The target is the DNA repair protein RadC from Gammaproteobacteria.

Target sequence: MKLLSELSEQELIEEAKNILYKRMLNEGKELDSPKAVRDYLHLALGEEEREVFAVIFLNNRHQVIEFEKMFFGTIDSSAVYPREIAKAALKHNSAALIIAHNHPSGDMTPSNADKQITTRIVDAMGLLDIRVLDHFIVGNDSPYSFAEHGLL

Starting minibinder sequence: DEDEEVLERIGRLAERAFDREERSLERLAEVSGDESRRRAARRVRRRLRALRLIASIFLEERERLRQ

Here is the predicted structure of the unmutated complex.
């Protein structure tokens, strides 16, 4: 394994993401830090030049299981498939999810399409007793939280 | 030690990103197309913010190791 001083810029970014991912895992304890989630998502999605839709999978104790980038390109009801999210959640034995996507423009304001797809996902997951805890939008600044703004 | 070398390298990356931003803004003054200019400026700002966040992460981690 290379020394940190030998890493390229991209490798330093990946190591920073690894540090943040470990903070989000919280030593196997319940996820309790919105800051840890925001910082991780900021680095994981912030450099994407197109829209990327991602999911953090959590178990019934709200411990993080896995992070997946699932859909790529314009994020709307025709590009995001709740059935694929459900399949991944069942594969991971998830009880809860945090969903996220970036806006390459940098503007973190939810669009109507963002709100509509969020509702569709919440409804679909609800049929499977899987909770959607939040939706984060990643842009130029700290990610926007649907839950903090009363949209979840 | 290793942590200090990483922070120094991040500092050099930040300086290069800042220099890239200055050159990009100079080139944008010469290019038509407001949308192309805005996209380039957004990319540079995003990169600078990411590098600042990375630096803060490694500084925080160094502080944790001291405890």
């Amino acid at each position: 394994m290379k020394l940190l001083s030998e890493l390229s810029e991209q490798e330093l970014i990946e190591e920073a993401k690894n540090i943040l991912y470990k903070r989000m895992l919280n030593e196997g304890k319940e996820l309790d830090s919105p800051k840890a989630v925001r910082d991780y998502l900021h680095l994981a999605l912030g450099e994407e030049e197109r829209e990327v839709f991602a999911v953090i999978f959590l178990n019934n104790r709200h411990q993080v299981i896995e992070f997946e980038k699932m859909f790529f390109g314009t994020i709307d009801s025709s590009a995001v498939y709740p059935r694929e999210i459900a399949k991944a959640a069942l594969k991971h034995n998830s009880a809860a999810l945090i969903i996220a996507h970036n806006h390459p423009s940098g503007d973190m304001t939810p669009s109507n399409a963002d709100k509509q797809i969020t509702t569709r996902i919440v409804d679909a997951m609800g049929l499977l007793d899987i909770r959607v805890l939040d939706h984060f939008i990643v842009g130029n600044d700290s990610p926007y939280s649907f839950a903090e703004h009363g949209l979840l | 030690d290793e942590d200090e070398e990483v922070l120094e390298r991040i500092g050099r990356l930040a300086e290069r990103a800042f220099d890239r931003e200055e050159r990009s803004l100079e080139r944008l003054a010469e290019v038509s197309g407001d949308e192309s200019r805005r996209r380039a400026a957004r990319r540079v700002r995003r990169r600078l913010r990411a590098l600042r966040l990375i630096a803060s992460i490694f500084l925080e981690e160094r502080e944790r190791l001291r405890q």

Every structure and outcome here comes from prediction, and none has been measured.

## Candidate 1: positions 10 and 58

Changing the binder's isoleucine 10 to valine and phenylalanine 58 to leucine is predicted to weaken binding. Ile10, on the first helix, only grazes target Leu12, while Phe58, on the second, lies against target Glu15, Ala16 and Ile19. With both side chains smaller, the model cannot place the binder reliably. Lost nonpolar surface may be why, but the starting design remains the reference either way.

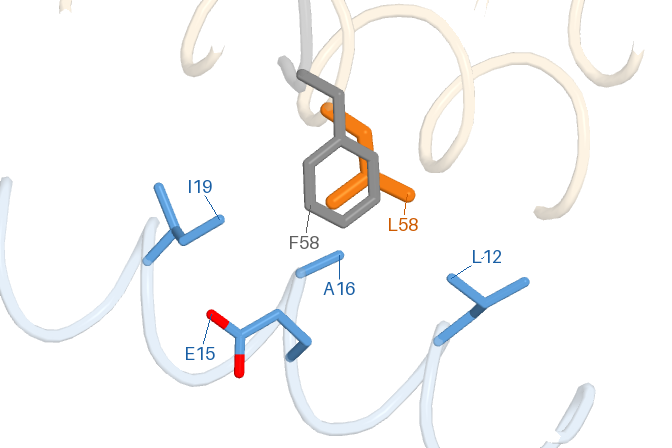
Phenylalanine 58 to leucine, with the old side chain gray, the new one orange, and target Leu12, Glu15, Ala16 and Ile19 blue. These views use one predicted model apiece and draw its polar contacts as dashes; the text counts only contacts that most of the models share.

## Candidate 2: position 59

With leucine 59 to phenylalanine, the design is less likely to bind, by the model. Leu59 has no lasting contact with the target, yet the larger ring leaves the binding position uncertain. The contacts do not explain this, and the edit is dropped.

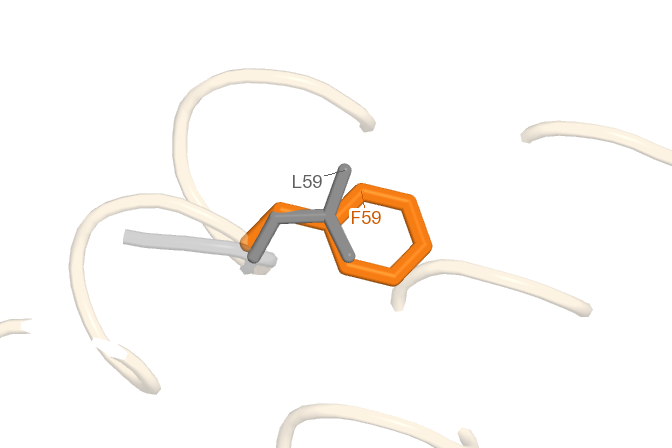
Leucine 59 to phenylalanine, with no target residue near enough to draw.

## Candidate 3: positions 5 and 57

Glutamate 5 to arginine and isoleucine 57 to valine leave the modelled interface about as good as before. Arg5 gives up the contact Glu5 has with target Ser5. Val57 keeps target Ile19 and Leu20, adds Ala16, and makes a backbone hydrogen bond to Arg23, so this nonpolar patch seems to accept a shorter branch. The reference is unchanged.

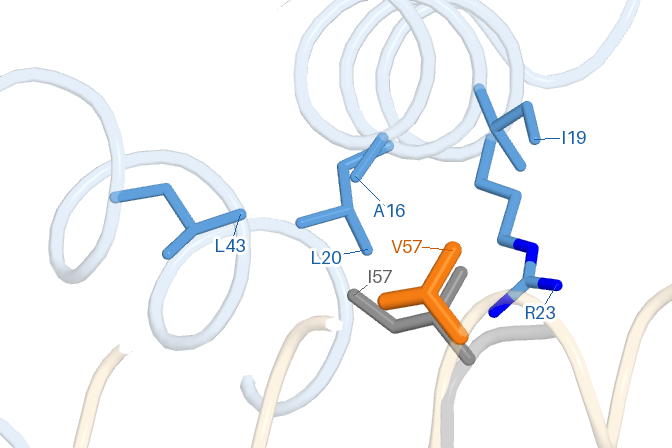
Isoleucine 57 to valine, beside target Ala16, Ile19, Leu20 and Arg23.

## Candidate 4: positions 51 and 63

The pair leucine 51 to aspartate and glutamate 63 to aspartate is superior by the score. Leu51 only brushes target Glu9, and neither aspartate holds a target contact. The first helix changes its grip: binder Arg9 pairs with target Glu15, binder Leu13 and Arg16 meet target Leu12, and contacts with target Leu4 and Leu7 are lost. Any benefit seems indirect. Both edits enter the reference.

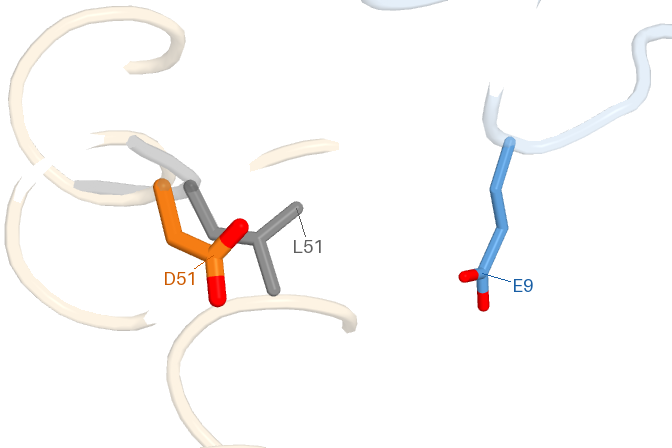
Leucine 51 to aspartate, near target Glu9.

## Candidate 5: position 6

The modelled interface improves with valine 6 to arginine. Neither side chain touches the target steadily here, so the contacts offer no explanation, although arginine generally suits an exposed helix position better than valine does. Arg6 is carried forward.

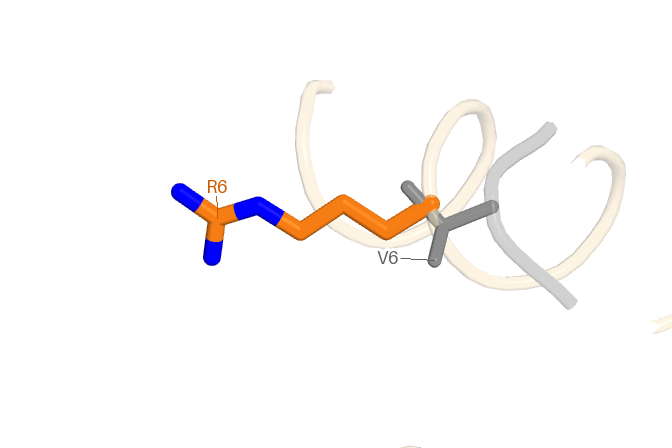
Valine 6 to arginine, with no target residue within drawing range.

## Candidate 6: position 51

Taking aspartate 51 back to leucine is computed to be highly unfavorable. Where Asp51 has no steady partner, leucine only skims target Glu9, and the binder shifts. Its Arg6 replaces its Arg9 in the salt bridge to target Glu15, and its Arg16 leaves target Leu12. In these surroundings, leucine's bulk may disturb how the helices sit. The reference keeps Asp51.

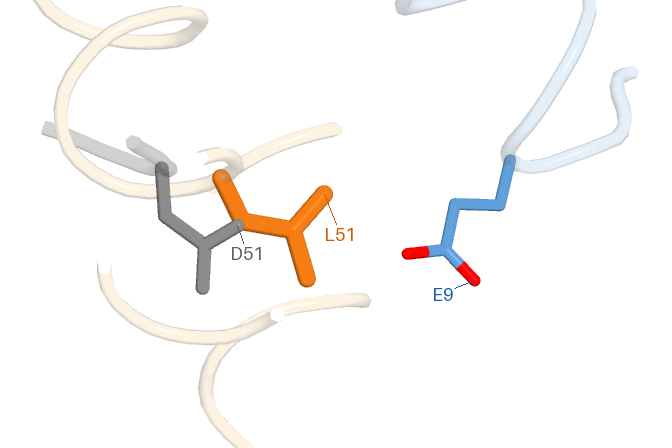
Aspartate 51 to leucine, next to target Glu9.

## Candidate 7: positions 53 and 54

Together, leucine 53 to isoleucine and isoleucine 54 to valine are predicted to strengthen binding. Ile53 meets the same target residues as leucine: Asp39, His42 and Leu43. Val54 retains target Ala16 and Leu43 and adds Ile13. A smaller residue at 54 may let the second helix settle better, though the edits are not tested apart. Both join the reference.

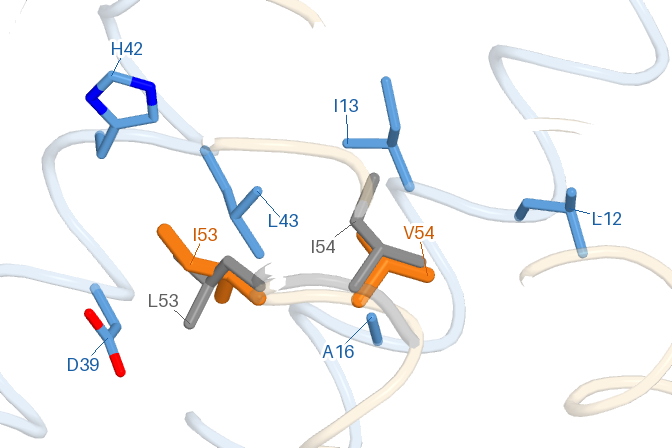
Leucine 53 to isoleucine and isoleucine 54 to valine, among target Ile13, Ala16, Asp39, His42 and Leu43.

## Candidate 8: positions 17, 49 and 58

Alanine 17 to leucine, arginine 49 to lysine and phenylalanine 58 to leucine make the design far less likely to bind, by the model. In the reference, Ala17 lightly touches target Leu12, Arg49 forms a salt bridge with target Asp141, and Phe58 covers the target from Leu12 to Ile19. The candidate has no dependable placement and is discarded. Leu58 has now twice accompanied this result, but never alone.

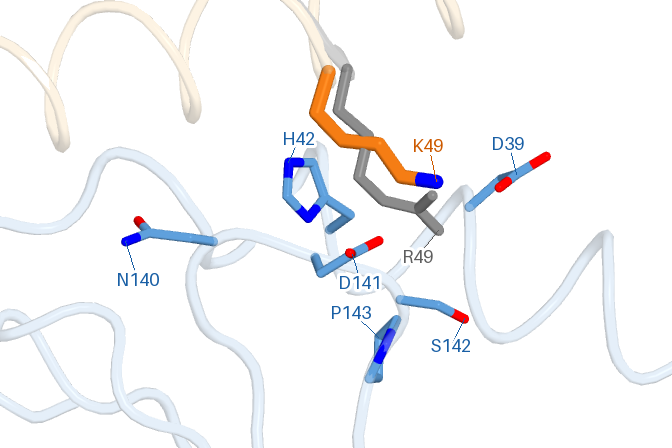
Arginine 49 to lysine, near target His42, Asn140, Asp141 and Ser142.

## Candidate 9: positions 51 and 54

Combining aspartate 51 to leucine with valine 54 to alanine is computed to be favorable. Ala54 gives up valine's packing and only grazes target Leu12 and Ala16, while Leu51 now rests against target Glu9 and Ile13. Binder Arg6 and Ile10 also engage target Glu15 and Leu12, respectively.

The same leucine fares badly in candidate 6, when position 54 holds isoleucine. The two positions are a helical turn apart, so shrinking one plausibly makes room for the other. This becomes the reference.

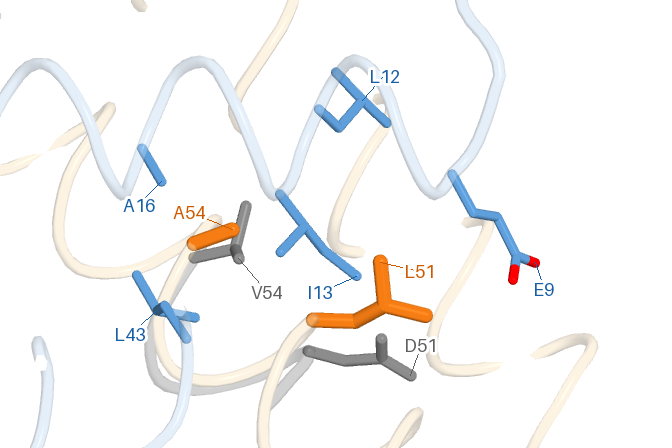
Aspartate 51 to leucine and valine 54 to alanine, facing target Glu9, Leu12, Ile13 and Ala16.

## Candidate 10: positions 53 and 61

With isoleucine 53 to leucine and glutamate 61 to glutamine, the modelled interface deteriorates. Leu53 keeps the partners of Ile53. Gln61 still touches target Ile19, but its link to target Arg23 changes from a salt bridge to a hydrogen bond, which may cost useful charge attraction. Neither edit is kept.

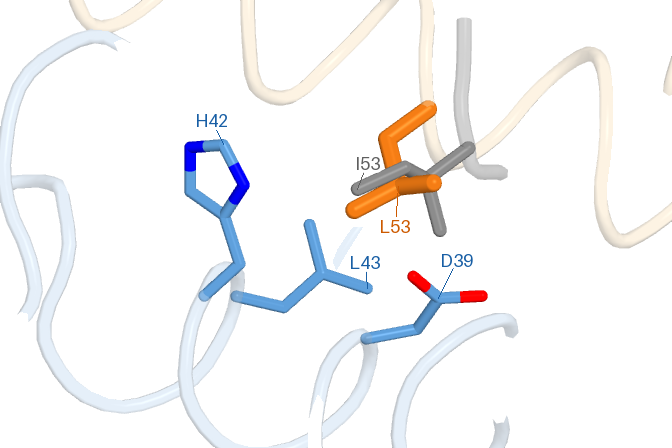
Isoleucine 53 to leucine, against target Asp39, His42 and Leu43.

## Candidate 11: position 53

On its own, isoleucine 53 to leucine is level with the reference by the score. Both isomers lie against target Asp39, His42 and Leu43, while nearby binder arginines exchange partners. This points to the edit at 61 as the likely liability in candidate 10. Ile53 stays.

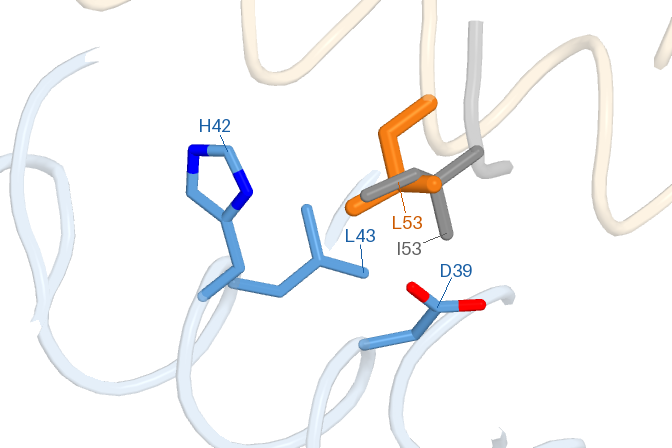
Isoleucine 53 to leucine, with target Asp39, His42 and Leu43.

## Candidate 12: positions 6 and 13

Arginine 6 to lysine plus leucine 13 to proline is predicted to weaken binding greatly. Arg6 touches target Leu4 and pairs with Glu15, and Leu13 lies against target Leu4 and Leu12. Neither replacement holds a contact, and the binder moves. Proline lacks the backbone hydrogen that a helix needs, making it the likelier cause, though lysine is not cleared. Both are rejected.

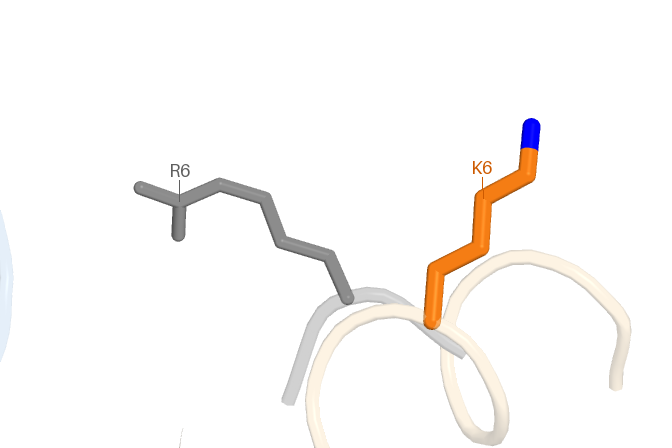
Arginine 6 to lysine, with the old binder overlaid on the new pose and no target residue close enough to show.

## Candidate 13: positions 21, 49 and 57

Glutamate 21 to asparagine, arginine 49 to asparagine and isoleucine 57 to valine make binding more likely, by the model. Asn21 replaces a like-charge encounter with target Glu9 by a hydrogen bond. Asn49 trades the salt bridge to target Asp141 for a hydrogen bond to the backbone of target Asn140. Val57 keeps target Ala16, Ile19 and Leu20, and binder Glu60 gains a salt bridge to target Lys35. Relieved repulsion is an appealing explanation, but no edit is isolated. All three pass into the reference.

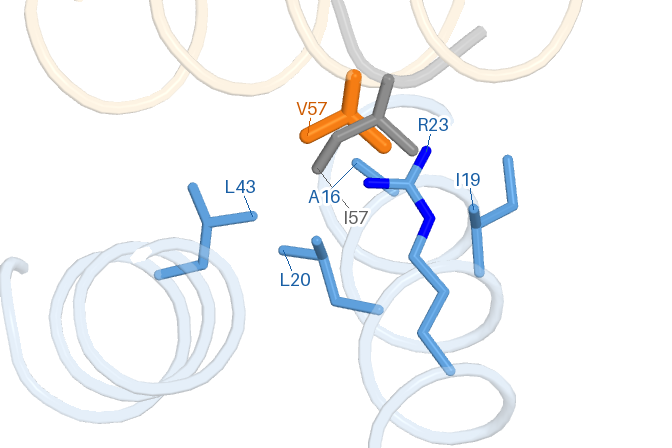
Isoleucine 57 to valine, near target Ala16, Ile19, Leu20 and Arg23.

## Candidate 14: position 53

In this new background, isoleucine 53 to leucine is computed to be roughly neutral. Contacts with target Asp39, His42 and Leu43 persist, suggesting that nonpolar bulk matters more here than where the side chain branches. The reference retains Ile53.

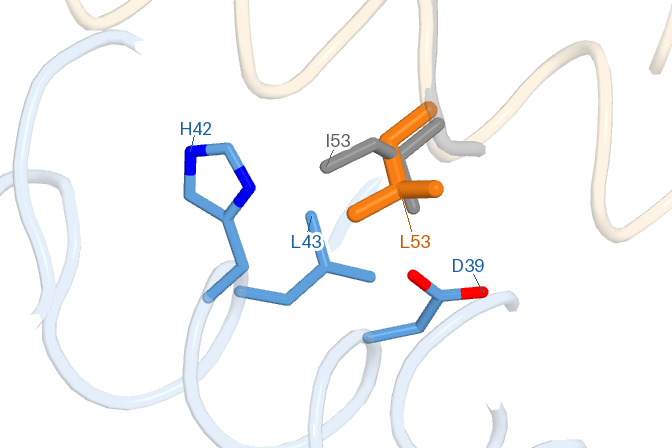
Isoleucine 53 to leucine, alongside target Asp39, His42 and Leu43.

## Candidate 15: position 17

Alanine 17 to valine is far inferior by the score. Both residues touch target Glu9, so the contacts do not reveal why. The first helix may sit too close to the target here for anything larger, and valine is also a poorer helix former. Ala17 remains.

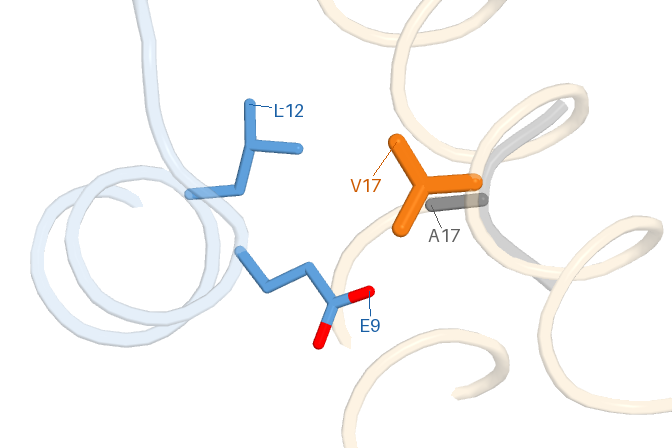
Alanine 17 to valine, beside target Glu9 and Leu12.

## Candidate 16: positions 10 and 56

Predicted binding hardly changes with isoleucine 10 to alanine and serine 56 to lysine. Ala10 loses most of isoleucine's contact with target Leu12. Ser56 only brushes target Lys35, whereas Lys56 forms a salt bridge with target Asp39. The loss and gain may cancel, or both may be minor. The reference stands.

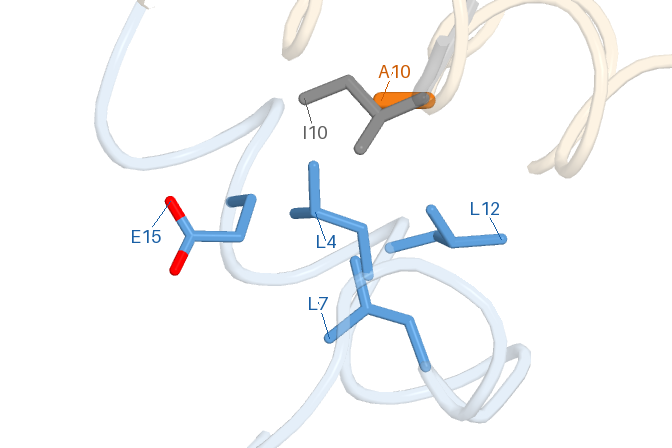
Isoleucine 10 to alanine, near target Leu4, Leu7, Leu12 and Glu15.

## Candidate 17: positions 51 and 58

The modelled interface deteriorates sharply after leucine 51 to arginine and phenylalanine 58 to tyrosine. Arg51 pairs with target Glu9 but loses Ile13. Tyr58 leaves target Ala16 and Ile19, reaching toward Met1, Leu4 and Leu7 and hydrogen bonding to the backbone of Lys2. Binder Arg6 and Ile10 lose their contacts too. The new polar bonds apparently cannot replace the established packing, and both edits are dropped.

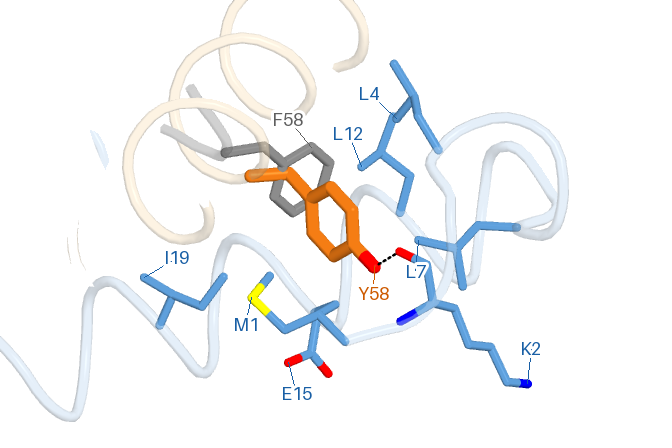
Phenylalanine 58 to tyrosine, with target Met1, Lys2, Leu4, Leu7, Leu12, Glu15 and Ile19.

## Candidate 18: positions 14 and 60

Binding is predicted to weaken with alanine 14 to isoleucine and glutamate 60 to arginine. Ile14 turns a slight touch on target Leu12 into real packing. Arg60, however, loses glutamate's salt bridges to target Arg23 and Lys35 and puts a positive charge beside Arg23. That reversal is the probable cost, though it is not tested alone. The reference is retained.

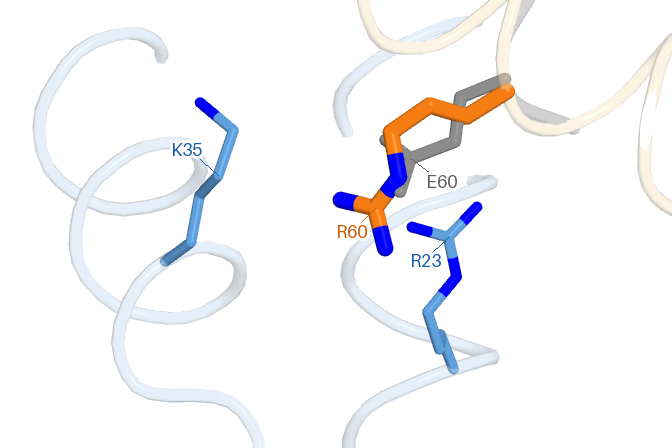
Glutamate 60 to arginine, near target Arg23 and Lys35.

## Candidate 19: positions 17 and 64

Alanine 17 to tyrosine with arginine 64 to glutamine is computed to be strongly unfavorable. Tyr17 keeps target Glu9, adds Leu12 and hydrogen bonds to the backbone of Leu7, but binder Arg6 and Ile10 lose target Leu4 and Leu12. Gln64 sheds both the contact and the like-charge pairing with target Arg23. Crowding at 17 would fit the results with valine and leucine there. Neither edit is adopted.

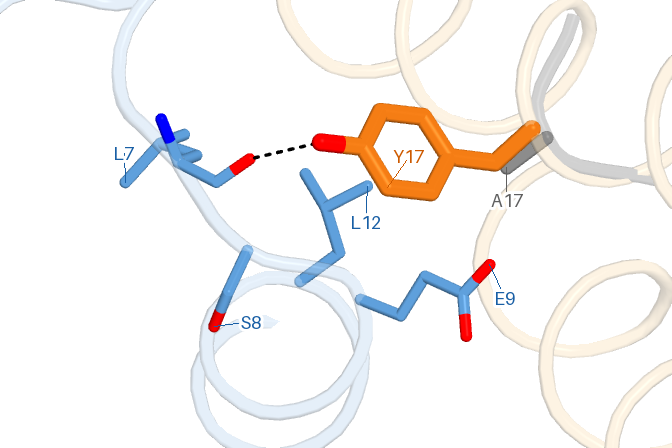
Alanine 17 to tyrosine, among target Leu7, Ser8, Glu9 and Leu12.

## What the predictions favor

The best design is candidate 13, which has a confidently modelled interface and is far superior to the start by the score. It differs by Arg6, Asn21, Asn49, Ile53, Ala54, Val57 and Asp63, with position 51 back at leucine.

Final sequence: DEDEERLERIGRLAERAFDRNERSLERLAEVSGDESRRRAARRVRRRLNALRIAASVFLEERDRLRQ

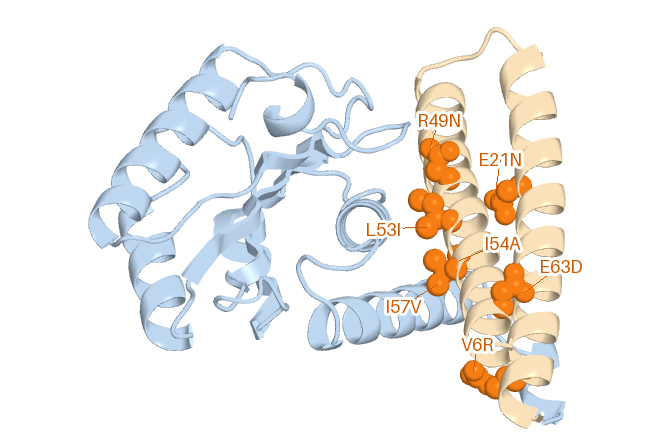
The final complex, with the target pale blue, the binder pale orange and the side chains that differ from the start as orange spheres.

The predictions favor a nonpolar face on the binder's second helix. Phe58 and valine or isoleucine at 57 cover the target's Leu12, Ala16, Ile19 and Leu20, and isoleucine or leucine at 53 meets target His42 and Leu43. Leu51 reaches target Ile13 and is favored in company with a small Ala54. On the first helix, Leu13 and the seemingly less essential Ile10 lie against target Leu12, and position 17 does best as alanine.

Around this core, the model prefers complementary polar groups. Binder Glu60 and Glu61 face target Arg23, with Glu60 also reaching Lys35. Binder Arg20, Arg47 and neutral Asn21 surround target Glu9, Arg6 pairs with target Glu15, and Asn49 bonds to the backbone of target Asn140.

The clearest things to avoid are enlarging position 17, placing Leu51 beside a bulky residue at 54, and putting phenylalanine at 59. Combined edits also argue, less directly, against replacing Phe58, putting proline in the first helix, or removing the negative charge at 60 or 61.